Designing a minibinder against NADH-quinone oxidoreductase

The target is a Bacteroidota NADH-quinone oxidoreductase chain, or one domain of it.

Target sequence: MTNDVLKIKLAELLPAATFEEGTEWITIQLSPQDFSTSMQLLYRDDLLSMNYLFCLTCVDWKTHLTMVYHLTSTTHRCPLVIKVKLENTKPEIETVSHFWKTAIFHEREVYEMFGVNFLNHPDLRLLILPDGWEGKNPMRKDFEDPVNMIKL

Starting binder, 69 residues: SLQSRLPRIALLKRIVIAIVLFFKRTFGPGSPAYQPAFPLYRQLWKGEQDVLEEESAAADDDDRRRRRR

The two are predicted to dock like this:
């Protein structure tokens, strides 16, 4: 599968998706409202065969957060990047862990580092951070640490 | 390429998180291995953010060049 074929199939499957220009890997933006339905369609489509989630991360732009998902197929190996803009205040997004089980832990990482609430996650809680750090979100650009147990 | 850095950073994050979780579970968050490993883990997150910010800046520059033609 090539980027050109992937783009054609995505335009058919996800007509509301916006394609970014000038990217090496096909990159789409989804609204939070279209996200859950779109990810379900991507997971279930036999031709796309997007069965491997290999990156799940978040970017803090100060004015908003962007969730970033990288999908591929273990067979055709064509990468797909999905971006979703979230507001800073009480950011939330639907979990994808019901489709890609590796997301269970990746979403917990983003939850504790950025404070994104993953709706319907099976076990959303701190992973790496010590007890009492919930809500501190040390990867946010507005993070202030008046008491840092990790002053090295 | 710029985007190809992301899977490599993600792999390094998986290695570092496994080490951090092992020491957190075995010795607690005050352990000598957990304390220095957490800044490394944050640095890997910063690396991902830097790649994605650089990608966005490159796209903006390309769009401005097209407008000047």
């Amino acid at each position: 599968m090539t980027n050109d074929v992937l783009k054609i199939k995505l335009a058919e499957l996800l007509p509301a998706a916006t394609f970014e220009e000038g990217t090496e890997w096909i990159t789409i933006q989804l609204s939070p409202q279209d996200f859950s339905t779109s990810m379900q369609l991507l997971y279930r489509d036999d031709l796309l065969s997007m069965n491997y989630l290999f990156c799940l991360t978040c970017v803090d732009w100060k004015t908003h957060l962007t969730m970033v998902y990288h999908l591929t197929s273990t067979t055709h190996r064509c990468p797909l990047v999905i971006k979703v803009k979230l507001e800073n205040t009480k950011p939330e997004i639907e979990t994808v862990s019901h489709f890609w089980k590796t997301a269970i832990f990746h979403e917990r990482e983003v939850y504790e580092m950025f404070g994104v609430n993953f709706l319907n996650h099976p076990d959303l809680r701190l992973l790496i951070l010590p007890d009492g750090w919930e809500g501190k979100n040390p990867m946010r650009k507005d993070f202030e640490d008046p008491v840092n147990m990790i002053k090295l | 390429s710029l985007q190809s850095r992301l899977p490599r950073i993600a792999l390094l994050k998986r290695i570092v998180i496994a080490i951090v979780l092992f020491f957190k579970r075995t010795f607690g968050p005050g352990s000598p291995a957990y304390q220095p490993a957490f800044p490394l883990y944050r640095q890997l997150w910063k690396g991902e953010q830097d790649v994605l910010e650089e990608e966005s800046a490159a796209a903006d520059d390309d769009d401005r060049r097209r407008r000047r033609r």

The site spans strands carrying T57 and V59, a helical patch around E109 and M113, and loops including W25, W61 and L127 to P130. The binder meets it with two helices. Residues named this way are the target's unless marked as the binder's, and all substitutions are in the binder.

All structures and binding changes here are computed, with nothing measured in the lab. Each round modifies the parent, the best design so far.

What happens in round 1, with K to I at position 24, R to K at 42 and E to F at 53?

Prediction: binding is greatly impaired. Isoleucine still touches I128 but cannot make lysine's hydrogen bonds to the backbone of L127 to L129. Position 42 trades P138 and M139 for a salt bridge with D145, and position 53 loses its bridge to K141. Any of these could contribute.

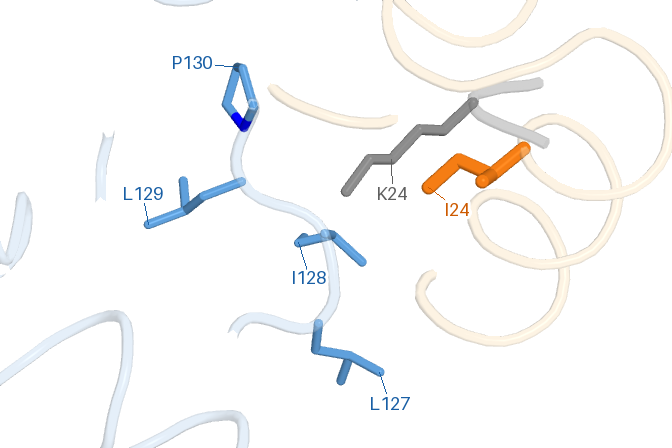
K to I at 24 beside target L127 to P130, with the old side chain gray, the new one orange and target residues blue. Dashes in these pictures mark polar contacts in a single prediction; the description keeps to bonds found in a majority of the models.

What about round 2: I to K at position 17, P to R at 39 and R to Q at 69?

Prediction: this is a far better binder, and it becomes the parent. Lysine in the first helix keeps isoleucine's contacts with E109 and I128 and adds a salt bridge to E109. Positions 39 and 69 make no steady contact, though removing a proline may steady the second helix. The credit cannot be divided.

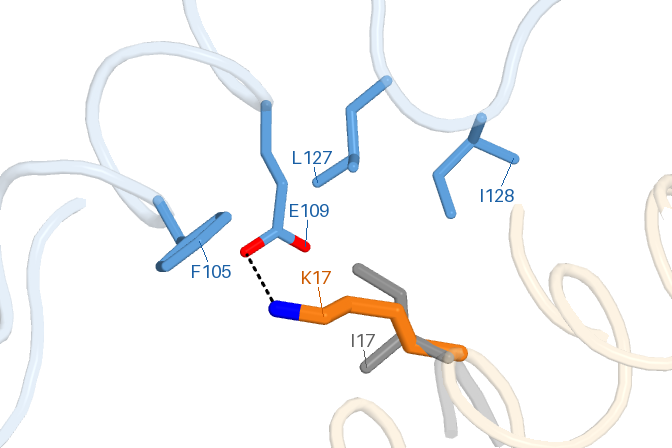
I to K at 17, with target F105, E109, L127 and I128.

How does round 3 fare, with W to R at position 45 and D to H at 62?

Prediction: binding is impaired. Arginine gains a hydrogen bond to T57 and a salt bridge to E109 but loses tryptophan's contacts with V110 and M113, suggesting this largely nonpolar patch prefers a ring. Histidine at 62 settles against E21.

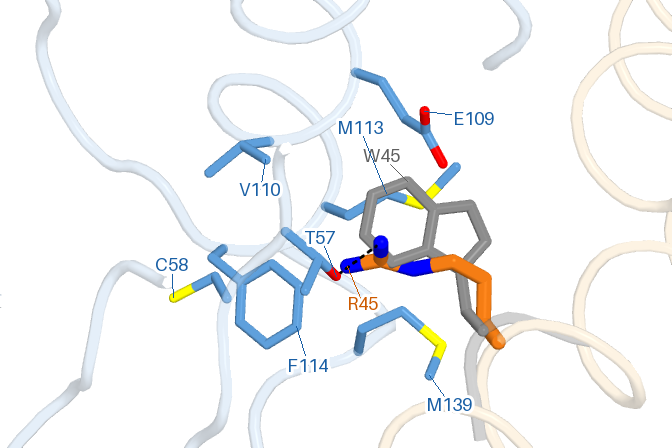
W to R at 45, with target T57, E109, V110, M113, F114 and M139.

What follows in round 4 from E to W at position 53 and D to Q at 62?

Prediction: binding is about unchanged, so the parent stays. Tryptophan keeps the contact with W61 but gives up the K141 salt bridge, which therefore seems dispensable here. Position 62 loses only a faint contact.

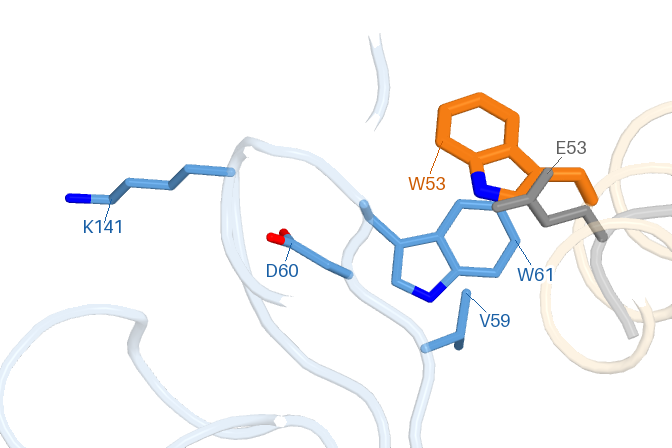
E to W at 53, with target W61 and K141.

Where does round 5 lead, with Q to E at position 3, Q to N at 35 and K to R at 46?

Prediction: the result is a poorer binder. Position 3 loses its hydrogen bonds to the E24 and W25 backbone and puts negative charge beside E24. Arginine at 46 rests on M139 but nears the positive K141, so repulsion may act at both places. The shorter asparagine loses touch with K151.

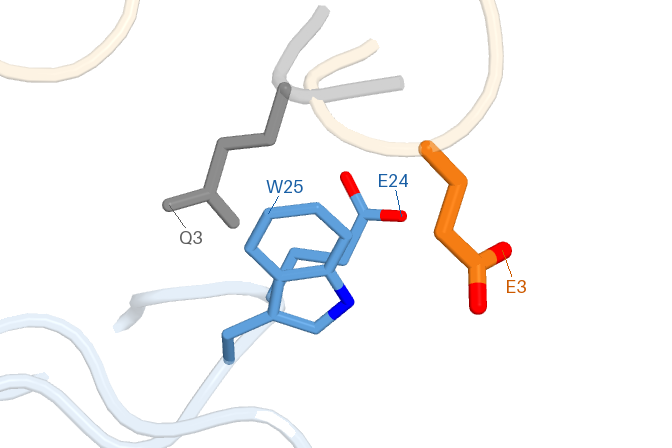
Q to E at 3 beside target E24 and W25, with the old binder overlaid on the new pose.

What do Y to V at position 41 and R to E at 66 do in round 6?

Prediction: they impair binding sharply. Tyrosine hydrogen-bonds to E109 and lies against M113 and I128, while the small valine reaches none of them. Reversing the charge at 66 also removes a salt bridge with E21.

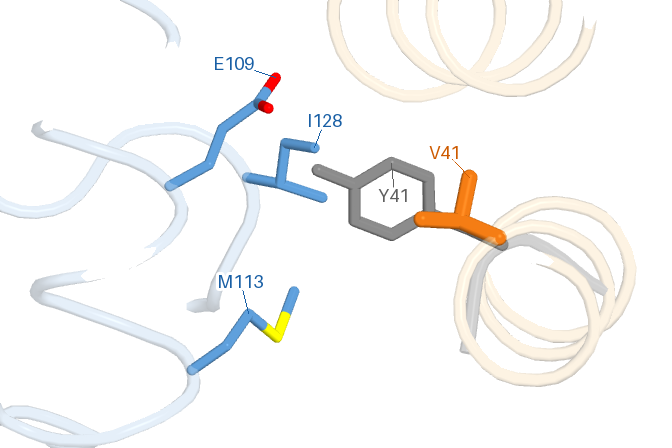
Y to V at 41, with target E109, M113 and I128.

And round 7, with Y to F at position 34 and F to M at 38?

Prediction: this binder is poorer. Phenylalanine at 34 still meets P130 but lacks the hydroxyl that bonds to the I128 backbone. Methionine at 38 keeps I128 but loses M113, L129 and I150, apparently covering less nonpolar surface than the ring.

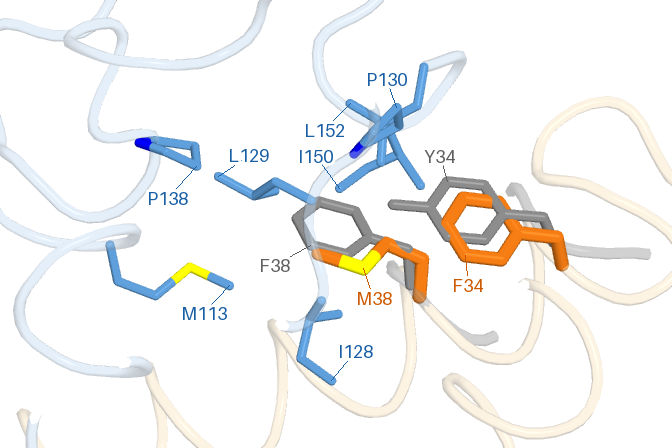
Y to F at 34 and F to M at 38, with target M113, I128 to P130 and I150.

What comes of Y to L at position 34 and E to N at 53 in round 8?

Prediction: binding is much impaired. Leucine loses both the I128 hydrogen bond and the P130 contact. Asparagine stays against W61 without bridging to K141. Round 4 tolerates losing that bridge, so suspicion leans toward position 34.

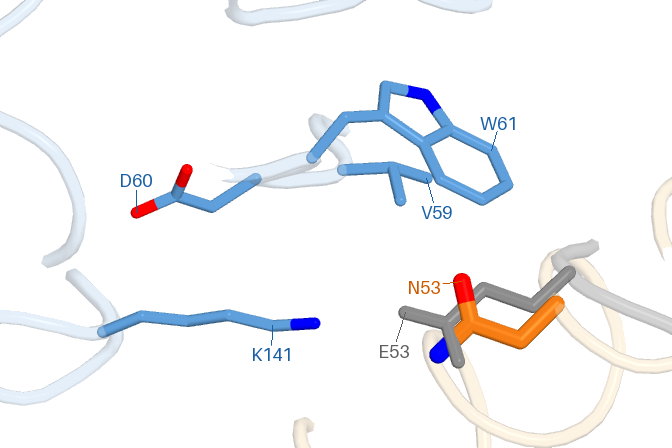
E to N at 53, with target W61 and K141.

How about round 9: L to M at position 21, K to M at 24 and D to N at 62?

Prediction: a poorer binder results. Position 21 keeps L127 and I128, and position 62 has little contact to lose. Methionine at 24 shifts to P130 and cannot replace lysine's backbone hydrogen bonds, the likeliest cost.

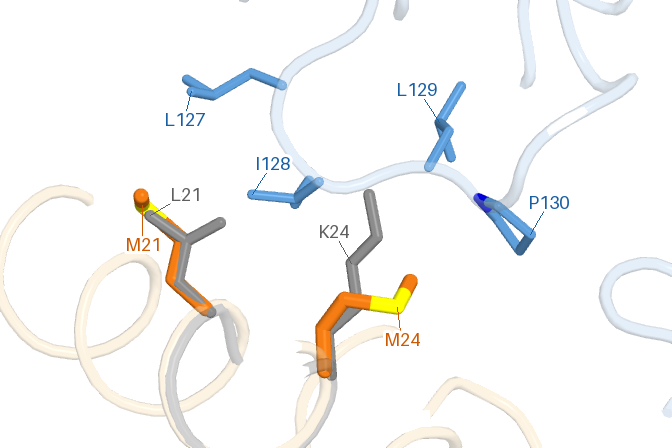
L to M at 21 and K to M at 24, with target L127 to P130.

What does round 10 bring, with K to E at position 13, K to R at 24 and D to G at 62?

Prediction: binding is strongly impaired. Arginine bonds to the I128 and L129 backbone and bridges to D131, but loses the L127 bond. Positions 13 and 62 lose only faint contacts, though glycine can loosen a helix. The contacts alone do not explain so large a drop.

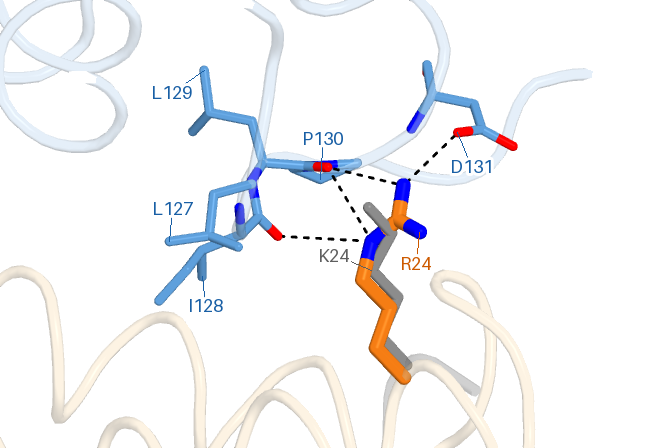
K to R at 24, with target L127 to D131.

What of round 11, with R to E at position 14, R to Y at 42 and W to F at 45?

Prediction: binding holds about level, and the parent stays. Phenylalanine loses T57 and V110 but still covers M113, F114 and M139. Tyrosine keeps the P138 backbone bond and adds I150, while glutamate sits near the like-charged E109. Gains and losses may cancel.

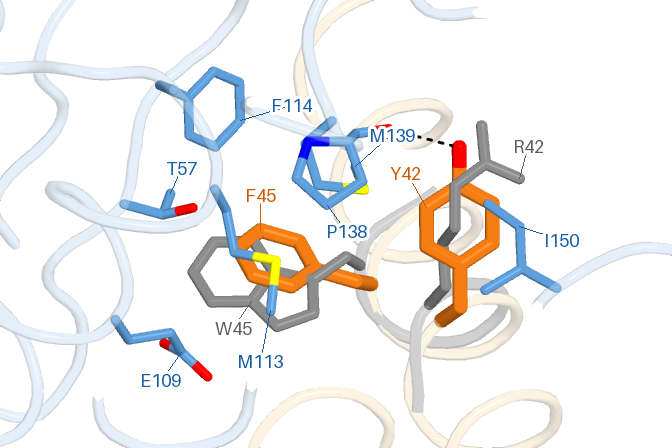
R to Y at 42 and W to F at 45, with target M113, F114, P138, M139 and I150.

Do L to A at position 2, A to L at 10 and R to Y at 39 matter in round 12?

Prediction: binding hardly changes, so none is kept. The larger leucine at 10 reaches C55, without evident benefit. Neither new residue at 2 or 39 holds a steady contact.

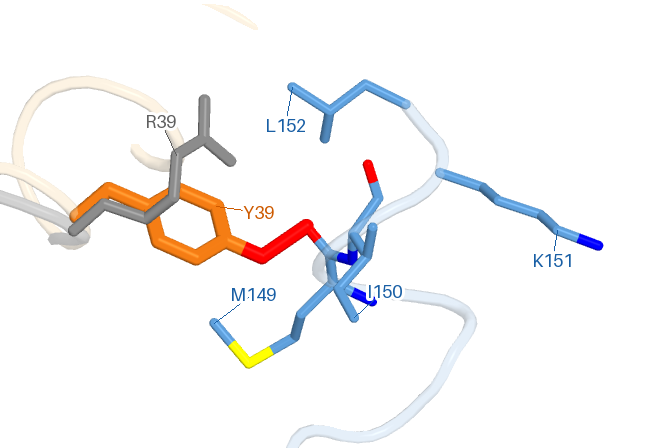
R to Y at 39, with target M149 to L152.

How does round 13 turn out, with P to V at position 29, F to M at 38 and E to Q at 55?

Prediction: it gives a poorer binder. Valine preserves the loop's contact with P130, but methionine again retains only I128, and neutral glutamine cannot keep the salt bridge to K83.

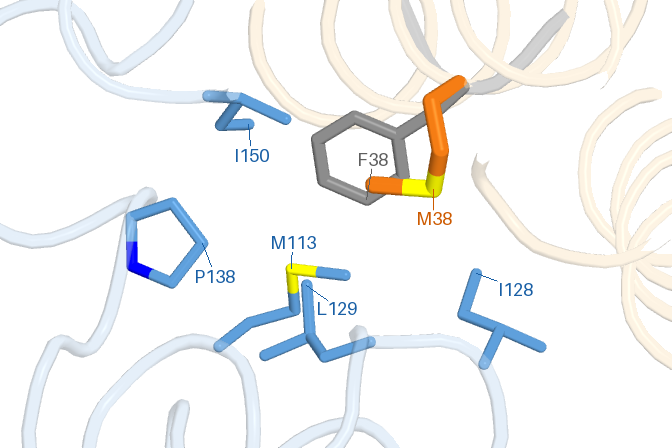
F to M at 38, with target M113, I128, L129 and I150.

What happens with R to D at position 14 and E to Q at 48 in round 14?

Prediction: binding improves, and this design becomes the parent. Glutamine keeps glutamate's hydrogen bond to T57, perhaps more comfortably without a charge at the interface. Aspartate replaces an arginine lacking steady contact and sits near the negative E109, which hardly explains a gain. The first helix also adds contacts with W25, T27 and H70.

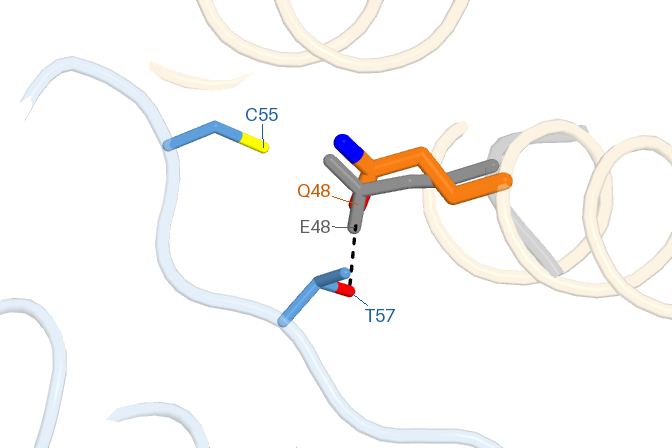
E to Q at 48, with target C55 and T57.

What about R to Y at position 42 and D to R at 60 in round 15?

Prediction: binding is much the same, and the parent stands. Tyrosine preserves arginine's P138 and M139 contacts and adds M113 and I150, though the binder's F38 loses M113. Position 60 has no steady partner either way.

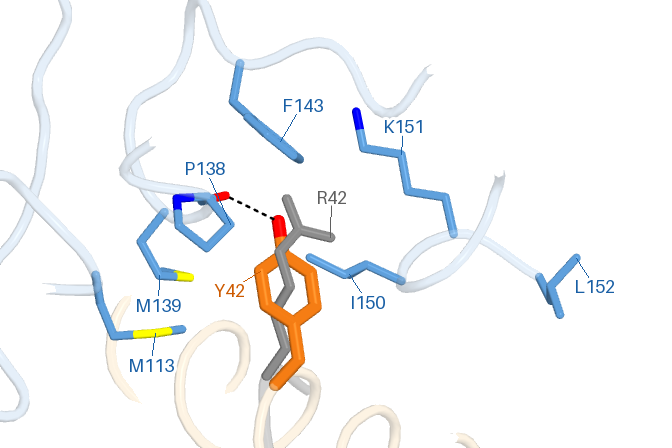
R to Y at 42, with target M113, P138, M139 and I150.

Where does round 16 land, with Y to F at position 34, L to F at 52 and E to D at 53?

Prediction: this is a far poorer binder. Position 34 again loses its hydrogen bond, and the shorter aspartate only grazes W61 and K141. Phenylalanine at 52 adds T57 and W61 to leucine's V59 and V68, but the extra contact does not rescue the design.

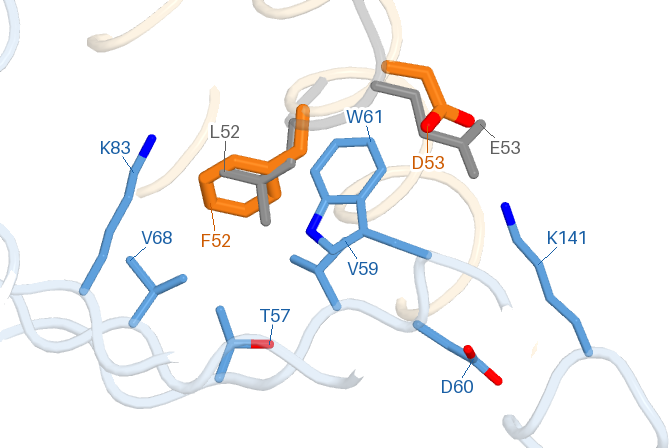
L to F at 52 and E to D at 53, with target T57, V59, W61, V68 and K141.

What do K to R at position 24 and E to L at 53 yield in round 17?

Prediction: they impair binding. Arginine again gains D131 and the I128 backbone while giving up L127, hinting that lysine fits this loop better. Leucine keeps W61 but loses K141, and may share the blame.

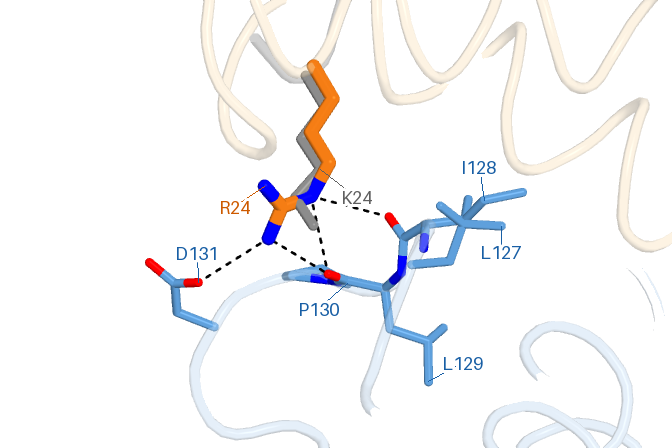
K to R at 24, with target L127 to D131.

How do Y to D at position 34 and F to M at 38 fare in round 18?

Prediction: binding is severely impaired. Aspartate makes no steady contact, and methionine keeps only I128. The drop exceeds that of round 7, although from a different parent, suggesting the ring at 34 matters as well as its hydroxyl.

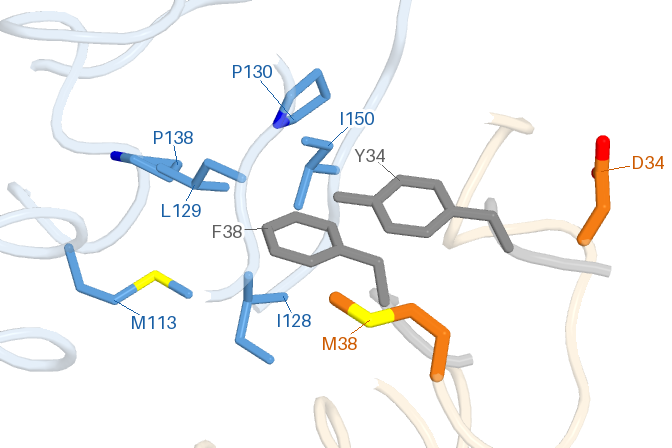
Y to D at 34 and F to M at 38, with target M113, I128 to P130 and I150.

And in round 19, what follows from Y to F at position 34 and L to R at 52?

Prediction: the binder is much poorer. The hydrogen bond from 34 to I128 disappears. Arginine keeps V59 and V68 and bonds to H70, but puts charge against nonpolar side chains, while the binder's L6 and P7 lose H70.

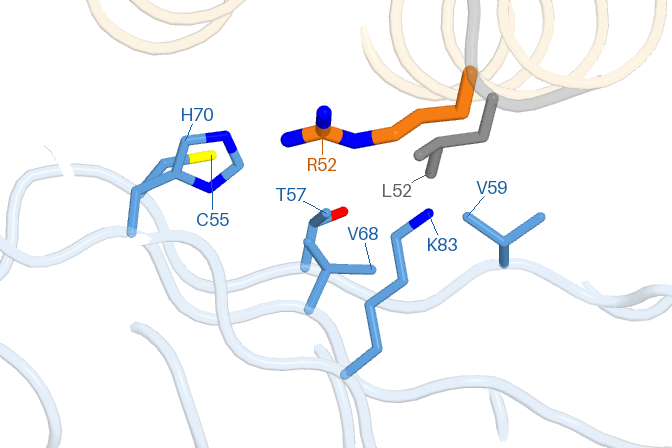
L to R at 52, with target V59, V68, H70 and K83.

The best design comes from round 14. It carries that round's two substitutions and the three from round 2, and is a far better predicted binder than the start, with a confidently modelled interface.

Final sequence: SLQSRLPRIALLKDIVKAIVLFFKRTFGPGSPAYQPAFRLYRQLWKGQQDVLEEESAAADDDDRRRRRQ

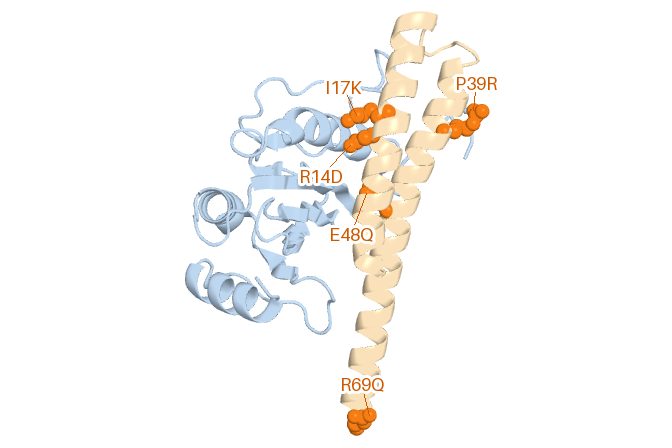
The final complex, with the target pale blue, the binder pale orange and side chains that differ from the start as orange spheres.

What does this target want? Since substitutions always come in groups, the lessons are inferences. The predictions favor a binder that grips the L127 to P130 loop through K24 and Y34, both hydrogen-bonding to its backbone. They favor aromatic binder residues around the target's M113: F38, Y41 and W45, with phenylalanine at 45 tolerated in one combination.

Also favored are the binder's K17 beside the target's E109, Q48 on T57, L52 on V59 and V68, Q3 by the W25 backbone and E55 opposite K83. Binder position 42 accepts arginine or tyrosine. At 53, glutamate or tryptophan serves against the target's W61, while the other residues tried appear only in poorer designs.

The predictions argue against replacing the binder's K24 or Y34 even with close relatives, giving up the rings at 38 or 41, placing arginine at 45 or 52, and putting an acid at 3. An added salt bridge or contact does not by itself make a better predicted binder.